# Minibinder mutations against a VRR-NUC domain

The target is a VRR-NUC domain from Eubacteriales.

Target sequence: MAKTPEGKFQEQVIKYLKSLNNCWYVKIWGGGFMKSGIPDILCCIGGKFIAVELKAEGGKPSALQEYNIEKINKCGGLGYILYPNQFEQFKKEIESYDS

Starting binder sequence: MNEFNRAFANLFGEIVAMVKEQAKDPSVSKKAVRQRAQVLKLFLKYPKDLHADQKYLKAAGFTKADGEEMIALAEDFEAQLDAIIRKYLQ

The two are predicted to dock like this:
């Protein structure tokens, strides 16, 4: 039940991911993961590891979330801290992996 | 097992079980499932590296034993994914 601005944005992003041809995703749900900074969504899009941390407008990523995204990028994935005003660019970037 | 590690084990156990069922399903592309398993293995390197970091453990309020437990969980899930690949996705 996503009544917050961040939750509404998550619904939009999930709807988009479901529309892709070669996207498999899992939602990492659970309040306990906040301490680890584990991203909200893990994706396999055309075989590419893509991880997404969602933020509502005005939200601030923790240092741990930023560190985690950096580590994901270094492992050969694509890590995103994604705000609503970046959503269109995000779609453009990941569509190339969807084939 | 602390609450965080238990939540991780439960969630990732469900994800790995899902991938195993996909691997056994002849209607699902083996290439696609292999890619998903490989993505999950890449992801699992991250919590291992993080929970080996003493600065992170202290900041998060985790003991050294908590970190070692998380690393062992991640290694077990990696082994399960490798076994799925070997058995079903060759």
């Amino acid at each position: 039940m996503a009544k917050t601005p961040e939750g509404k944005f998550q619904e939009q992003v999930i709807k988009y991911l479901k529309s892709l041809n070669n996207c498999w995703y899992v939602k990492i749900w659970g309040g306990g993961f906040m301490k680890s900074g584990i991203p909200d969504i893990l994706c396999c899009i055309g075989g590419k590891f893509i991880a997404v941390e969602l933020k509502a407008e005005g939200g601030k990523p923790s240092a741990l979330q930023e560190y985690n995204i950096e580590k994901i990028n270094k492992c050969g994935g694509l890590g995103y801290i994604l705000y609503p005003n970046q959503f269109e660019q995000f779609k453009k970037e990941i569509e190339s992996y969807d084939s | 097992m602390n609450e965080f590690n238990r939540a991780f084990a439960n969630l990732f156990g469900e994800i790995v079980a899902m991938v195993k069922e996909q691997a056994k399903d002849p209607s699902v592309s083996k290439k696609a499932v292999r890619q998903r398993a490989q993505v999950l293995k890449l992801f699992l390197k991250y919590p291992k590296d993080l929970h080996a970091d003493q600065k992170y453990l202290k900041a998060a309020g985790f003991t050294k034993a908590d970190g070692e437990e998380m690393i062992a969980l991640a290694e077990d899930f990696e082994a399960q994914l490798d076994a799925i690949i070997r058995k079903y996705l060759q």

All structures and binding outcomes here are computed predictions, not assay results.

## L11R

Following L11R, the complex shows greatly improved predicted binding over the starting design. In the binder's first helix, Leu11 packs against target Ile28 and Phe33. Arg11 gives up Phe33 but keeps Ile28 and hydrogen-bonds to the backbone of target Lys27. Arginine probably suits this spot because its aliphatic stem can cover a hydrophobic residue while its tip reaches a polar partner. Nearby, binder Phe4 and Phe8 shift onto target Trp29. This variant becomes the template, the best design so far, on which further mutations are made.

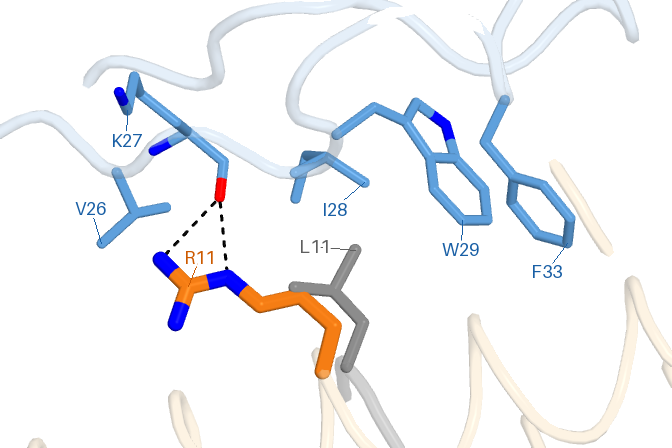
L11R, with the old side chain in gray, the new one in orange and target residues, including Lys27, Ile28 and Phe33, in blue. In every panel, a dashed line is a polar contact in that particular model; the text counts only contacts that most of the models share.

## F8N, Q35L and Y46E

Per the model, combining F8N, Q35L and Y46E probably impairs recognition of the target severely, and no reliable complex emerges. In the template, binder Phe8 rests on target Trp29 and binder Gln35 on target Gly47. Binder Tyr46 lies against target Gly37, Ile38, Asn68, Lys71 and Ile72, hydrogen-bonding to the Gly37 backbone. Trading two aromatic rings for smaller polar groups plausibly removes too much packing, though no single mutation can be blamed. The template stays.

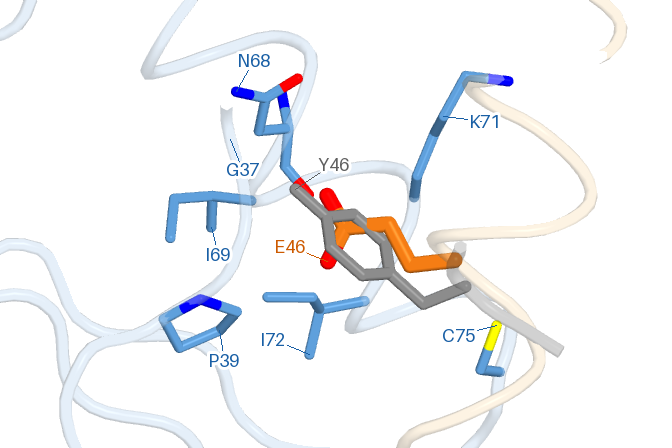
Y46E, laid onto the earlier design's pose, with target Gly37, Asn68, Lys71 and Ile72.

## R36Y

According to the structural model, R36Y sharply decreases binding to the target. Arg36, in the binder's second helix, packs against target Trp24 and Cys44. With tyrosine there, the model cannot place the binder with confidence, so there are no new contacts to explain the loss. Arginine is kept, though the result may say as much about this template as about the position.

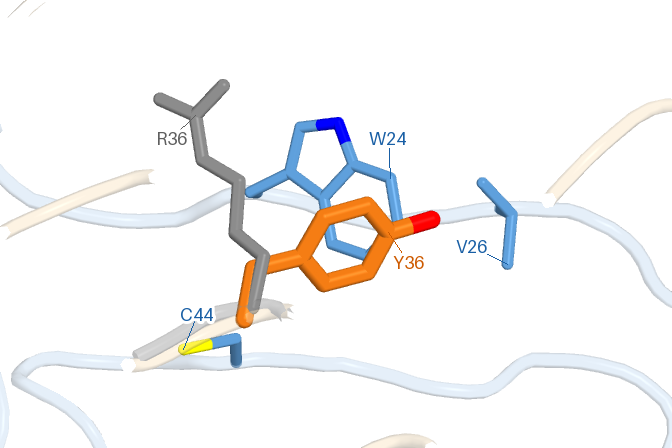
R36Y, laid onto the earlier design's pose, with target Trp24, Val26 and Cys44.

## A32R, F43Y and L73I

Here's what A32R, F43Y and L73I together do to this binder: they raise its predicted affinity. Binder Ala32 has no steady contact, whereas Arg32 reaches a target loop and hydrogen-bonds to Asn22 and the backbone of Asn21. Binder Tyr43 keeps the phenylalanine's packing on target Leu42 and Phe49 while exchanging Pro39 for Ile28. Position 73, in the fourth helix, has no steady contact before or after. The new hydrogen bonds are an appealing explanation, but this variant cannot separate the three mutations. All enter the template.

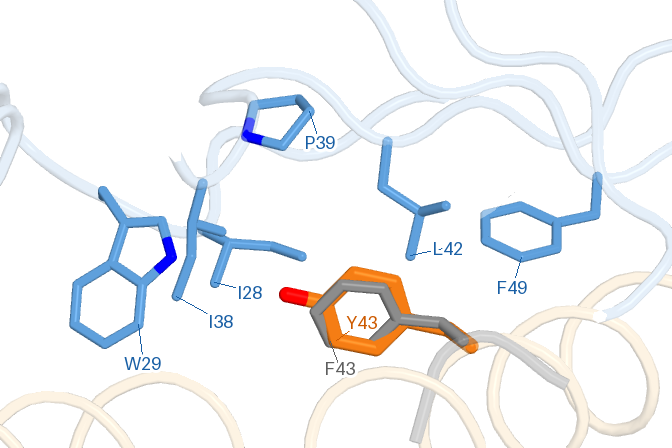
F43Y with target Ile28, Pro39, Leu42 and Phe49.

## V39L and L40F

Should V39L and L40F be made, recognition of the target is expected to deteriorate badly. Binder Val39 sits on target Cys44 and Phe49, and binder Leu40 on target Trp24. Both replacements are hydrophobic but larger, and the variant has no dependable docking position. One or both may overfill a snug fit against the target's strands. Neither is kept.

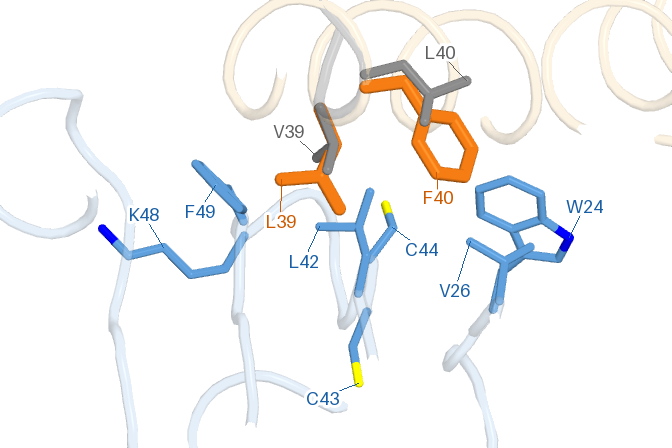
V39L and L40F, laid onto the earlier design's pose, with target Trp24, Cys44 and Phe49.

## A59E

Carrying A59E, the binder is predicted to fall far behind the template in binding the target. Position 59, in the third helix, only grazes target Leu64 as either residue. Other contacts disappear: binder Phe8 with target Ile28, binder Ile15 with target Trp24, and the hydrogen bond from binder Arg32 to target Asn21. A charge beside leucine may be unwelcome, but the local contacts do not explain these distant losses. Alanine stays.

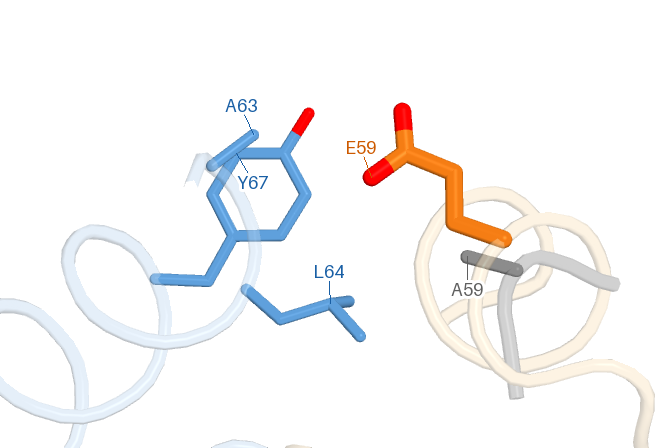
A59E with target Ala63, Leu64 and Tyr67.

## A52S

Following A52S, predicted binding is heavily impaired, and the binder's placement becomes uncertain. Ala52, in the binder's second helix, has no steady contact with the target, so the interface offers no explanation. Serine favors helices less than alanine does, which could matter, but that is a guess. The template is unchanged.

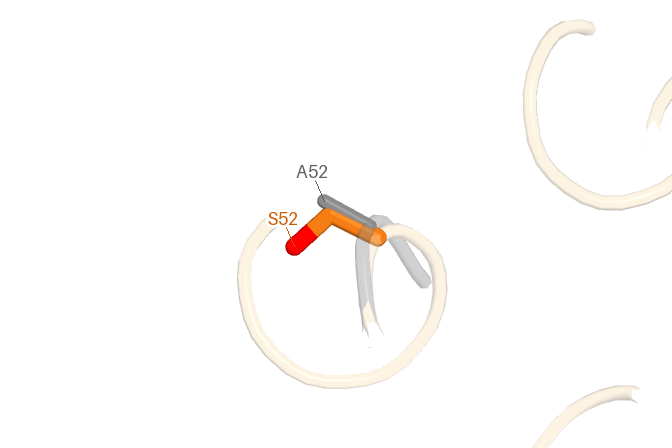
A52S, laid onto the earlier design's pose, with no target residue close enough to draw.

## R32N

Per the model, R32N probably does major damage to recognition of the target, leaving no trustworthy bound structure. Binder Arg32 packs on target Asn22 and hydrogen-bonds to both it and the Asn21 backbone. Asparagine can also donate hydrogen bonds, but it is much shorter and uncharged, so reach or charge may matter here. An earlier template docks with alanine at this position, however, so lost bonds may not be the whole story. Arg32 remains.

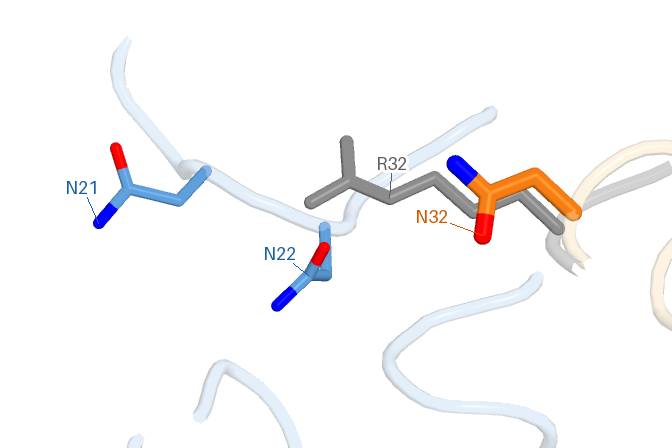
R32N with target Asn21 and Asn22.

## F12M, A65E and A83R

According to the structural model, F12M, A65E and A83R together greatly decrease binding, with no convincing complex predicted. Binder Phe12, in the first helix, and Ala65 and Ala83, in the fourth, have no steady contact with the target. Any harm is presumably indirect, perhaps through the packing of the binder's own helices. All three mutations are dropped.

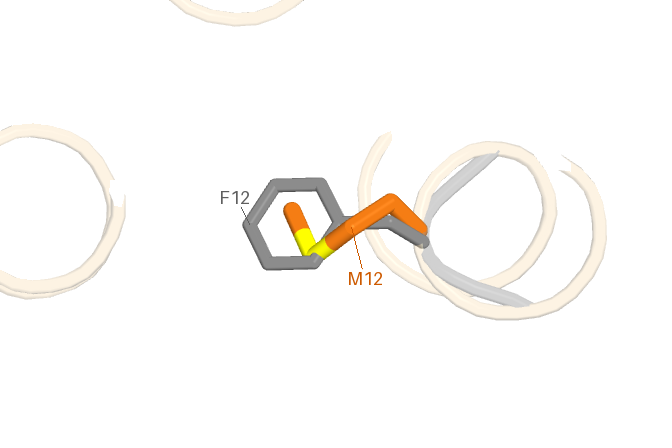
F12M, laid onto the earlier design's pose, with no target residue near enough to draw.

## R11Y, Q22W and R36L

Here's what the combination of R11Y, Q22W and R36L does: it lowers predicted affinity steeply, and the model settles on no clear binding mode. In the template, binder Arg11 bonds to the backbone of target Lys27, binder Gln22 brushes target Trp24, and binder Arg36 packs on target Trp24 and Cys44. Tyrosine may be unable to reproduce that backbone bond, and tryptophan may crowd Trp24, but the effects cannot be separated. The template stands.

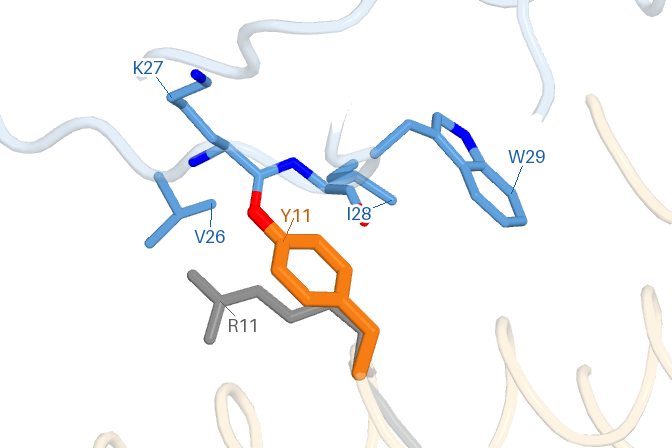
R11Y, laid onto the earlier design's pose, with target Val26, Lys27, Ile28 and Trp29.

## D49W

Should D49W be made, recognition of the target is predicted to deteriorate. Binder Asp49 has only a marginal contact with target Lys71, while Trp49 packs on target Lys74 and Cys75. Meanwhile, binder Phe8 loses target Ile28, and binder Arg32 no longer packs on target Asn22. The added surface apparently does not repay those losses, or the removal of a negative charge near two lysines. Aspartate is retained.

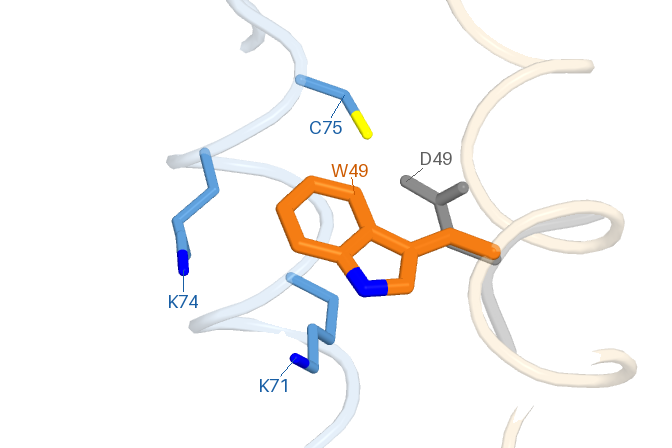
D49W with target Lys71, Lys74 and Cys75.

## A9K and P47I

With A9K and P47I, the binder is predicted to outperform the template by a wide margin. Binder position 9 has no steady contact either way, and Ile47 only skims target Ile38, where the proline has no steady contact. The gains appear at neighboring residues: binder Val39 adds target Gly47, and binder Tyr46 leaves target Ile38 and picks up Phe49 and Cys75.

Proline lacks the backbone NH needed for helical hydrogen bonding, so replacing it may let the second helix seat better. Lys9 could also contribute, since neither mutation is tested alone. Both join the template.

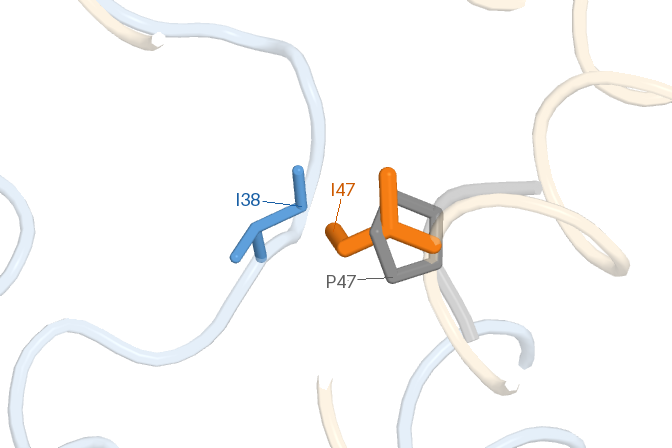
P47I with target Ile38.

## R11F, Q35T and Y56R

Following R11F, Q35T and Y56R, the complex shows drastically impaired predicted binding and no well-defined arrangement. Each mutation replaces a hydrogen-bonding residue. Binder Arg11 bonds to the backbone of target Lys27, binder Gln35 to target Asn22, and binder Tyr56 to the backbone of target Ser36. That tyrosine also packs on target Leu64 and Tyr67. Phenylalanine's ring cannot replace arginine's bond, threonine is short, and arginine lacks tyrosine's ring, so any of them could contribute. None is carried forward.

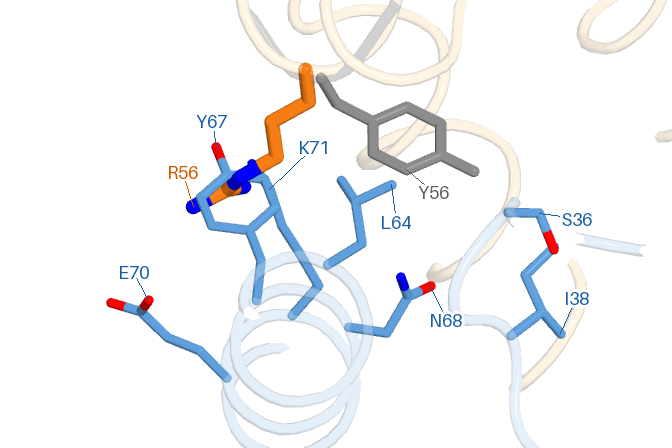
Y56R, laid onto the earlier design's pose, with target Ser36, Leu64 and Tyr67.

## E3A and Y43F

Per the model, E3A with Y43F probably leaves recognition of the target intact. Binder Ala3 loses the glutamate's packing on target Phe33. Binder Phe43 keeps target Ile28, Leu42 and Phe49 and adds Ile38. The ring seems to do the work in this hydrophobic patch, with the hydroxyl dispensable, which suggests F43Y is not the main source of the earlier gain. The template does not change.

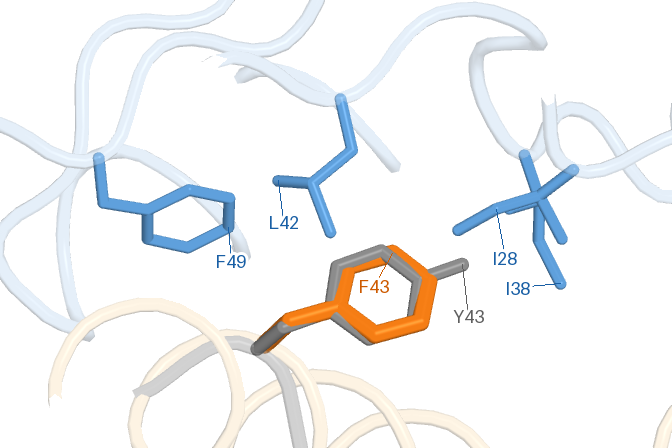
Y43F with target Ile28, Ile38, Leu42 and Phe49.

## Q35L and H51Y

According to the structural model, Q35L and H51Y leave binding essentially unaffected. Binder Leu35 still packs on target Gly47 but cannot make glutamine's hydrogen bond to target Asn22, so that bond appears optional. Binder position 51 just brushes target Ile38 as either residue. Tolerance of Q35L here points toward F8N or Y46E in the earlier triple variant, although the templates differ. Neither mutation is adopted.

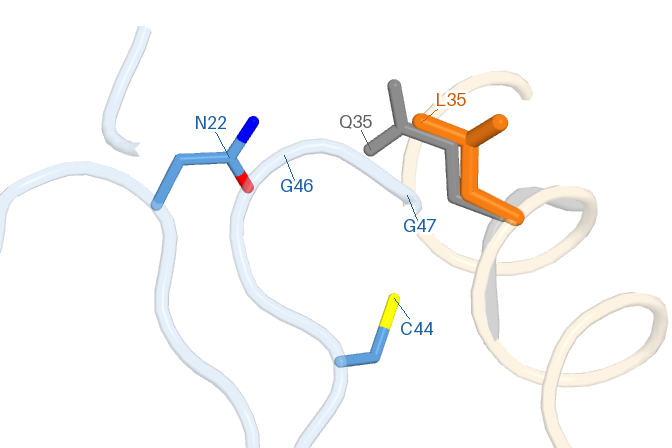
Q35L with target Asn22, Cys44 and Gly47.

## F4M and R36Y

Here's what F4M and R36Y do together: they keep predicted affinity about the same. Binder Met4 retains the phenylalanine's contacts with target Trp29 and Ser36, swapping Ile38 for Phe33. Binder Tyr36 packs on target Trp24 and Cys44 just as arginine does.

Tyrosine can therefore fit here, despite the heavy predicted loss from R36Y alone on an earlier template. The intervening mutations or F4M may make the difference. The template keeps Phe4 and Arg36.

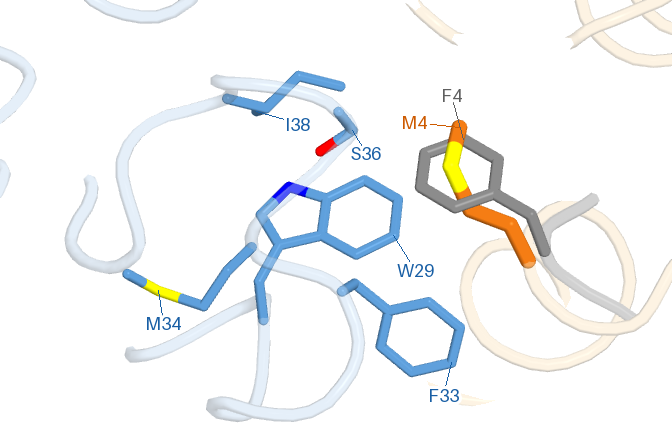
F4M with target Trp29, Phe33, Ser36 and Ile38.

## Y43F and Y46F

Should Y43F and Y46F be made, recognition of the target is expected to continue largely unaltered. Binder Phe43 again holds its hydrophobic patch. Binder Phe46 loses the hydrogen bond to target Asn68 and trades target Phe49 for Ile38, but still packs on Asn68, Lys71, Ile72 and Cys75. At both positions, the ring seems to matter more than the hydroxyl. The template is retained.

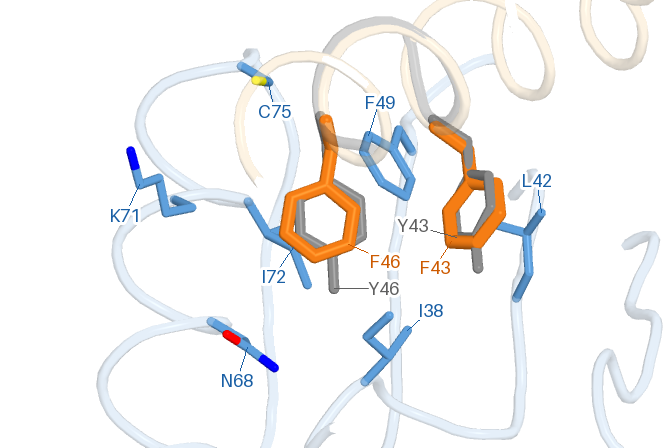
Y46F and Y43F with target Ile38, Leu42, Phe49, Asn68, Lys71, Ile72 and Cys75.

## The resulting design and what the target favors

The best design carries A9K, L11R, A32R, F43Y, P47I and L73I. It is predicted to bind far better than the starting design, with a confidently modelled interface.

Final binder sequence: MNEFNRAFKNRFGEIVAMVKEQAKDPSVSKKRVRQRAQVLKLYLKYIKDLHADQKYLKAAGFTKADGEEMIAIAEDFEAQLDAIIRKYLQ

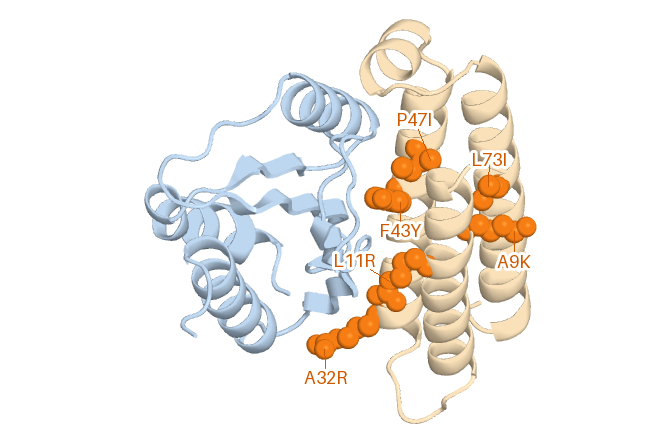
The final complex, with the target in pale blue, the binder in pale orange and side chains that differ from the start as orange spheres.

The predictions favor a hydrophobic center on the target's strands. Binder Ile15, Met18, Val19 and Leu40 cover target Trp24, while binder Val39 and Leu42 meet target Phe49. Binder positions 43 and 46 suit aromatic rings, either phenylalanine or tyrosine, which extend the packing from target Ile28 and Leu42 to the helix bearing Asn68 and Ile72. At the flanks, binder Phe4 and Phe8 rest on target Trp29, and binder Tyr56 on target Leu64 and Tyr67.

For polar contacts, the predictions favor arginine at binder position 11, reaching the target's Lys27 backbone, and at 32, reaching target Asn21 and Asn22. Binder Asp53 adds a salt bridge to target Lys71. Lys9 and Ile47 are favored as a pair, possibly because the second helix loses its proline. Positions 4, 35, 36 and 51 accept some substitution in the final design.

The predictions argue against shortening Arg32, enlarging Val39 and Leu40 together, replacing Phe8 and Tyr46 together with small polar residues, or introducing Trp49 or Glu59 in the binder. They also call for care away from the interface, where even A52S brings a large predicted loss of binding.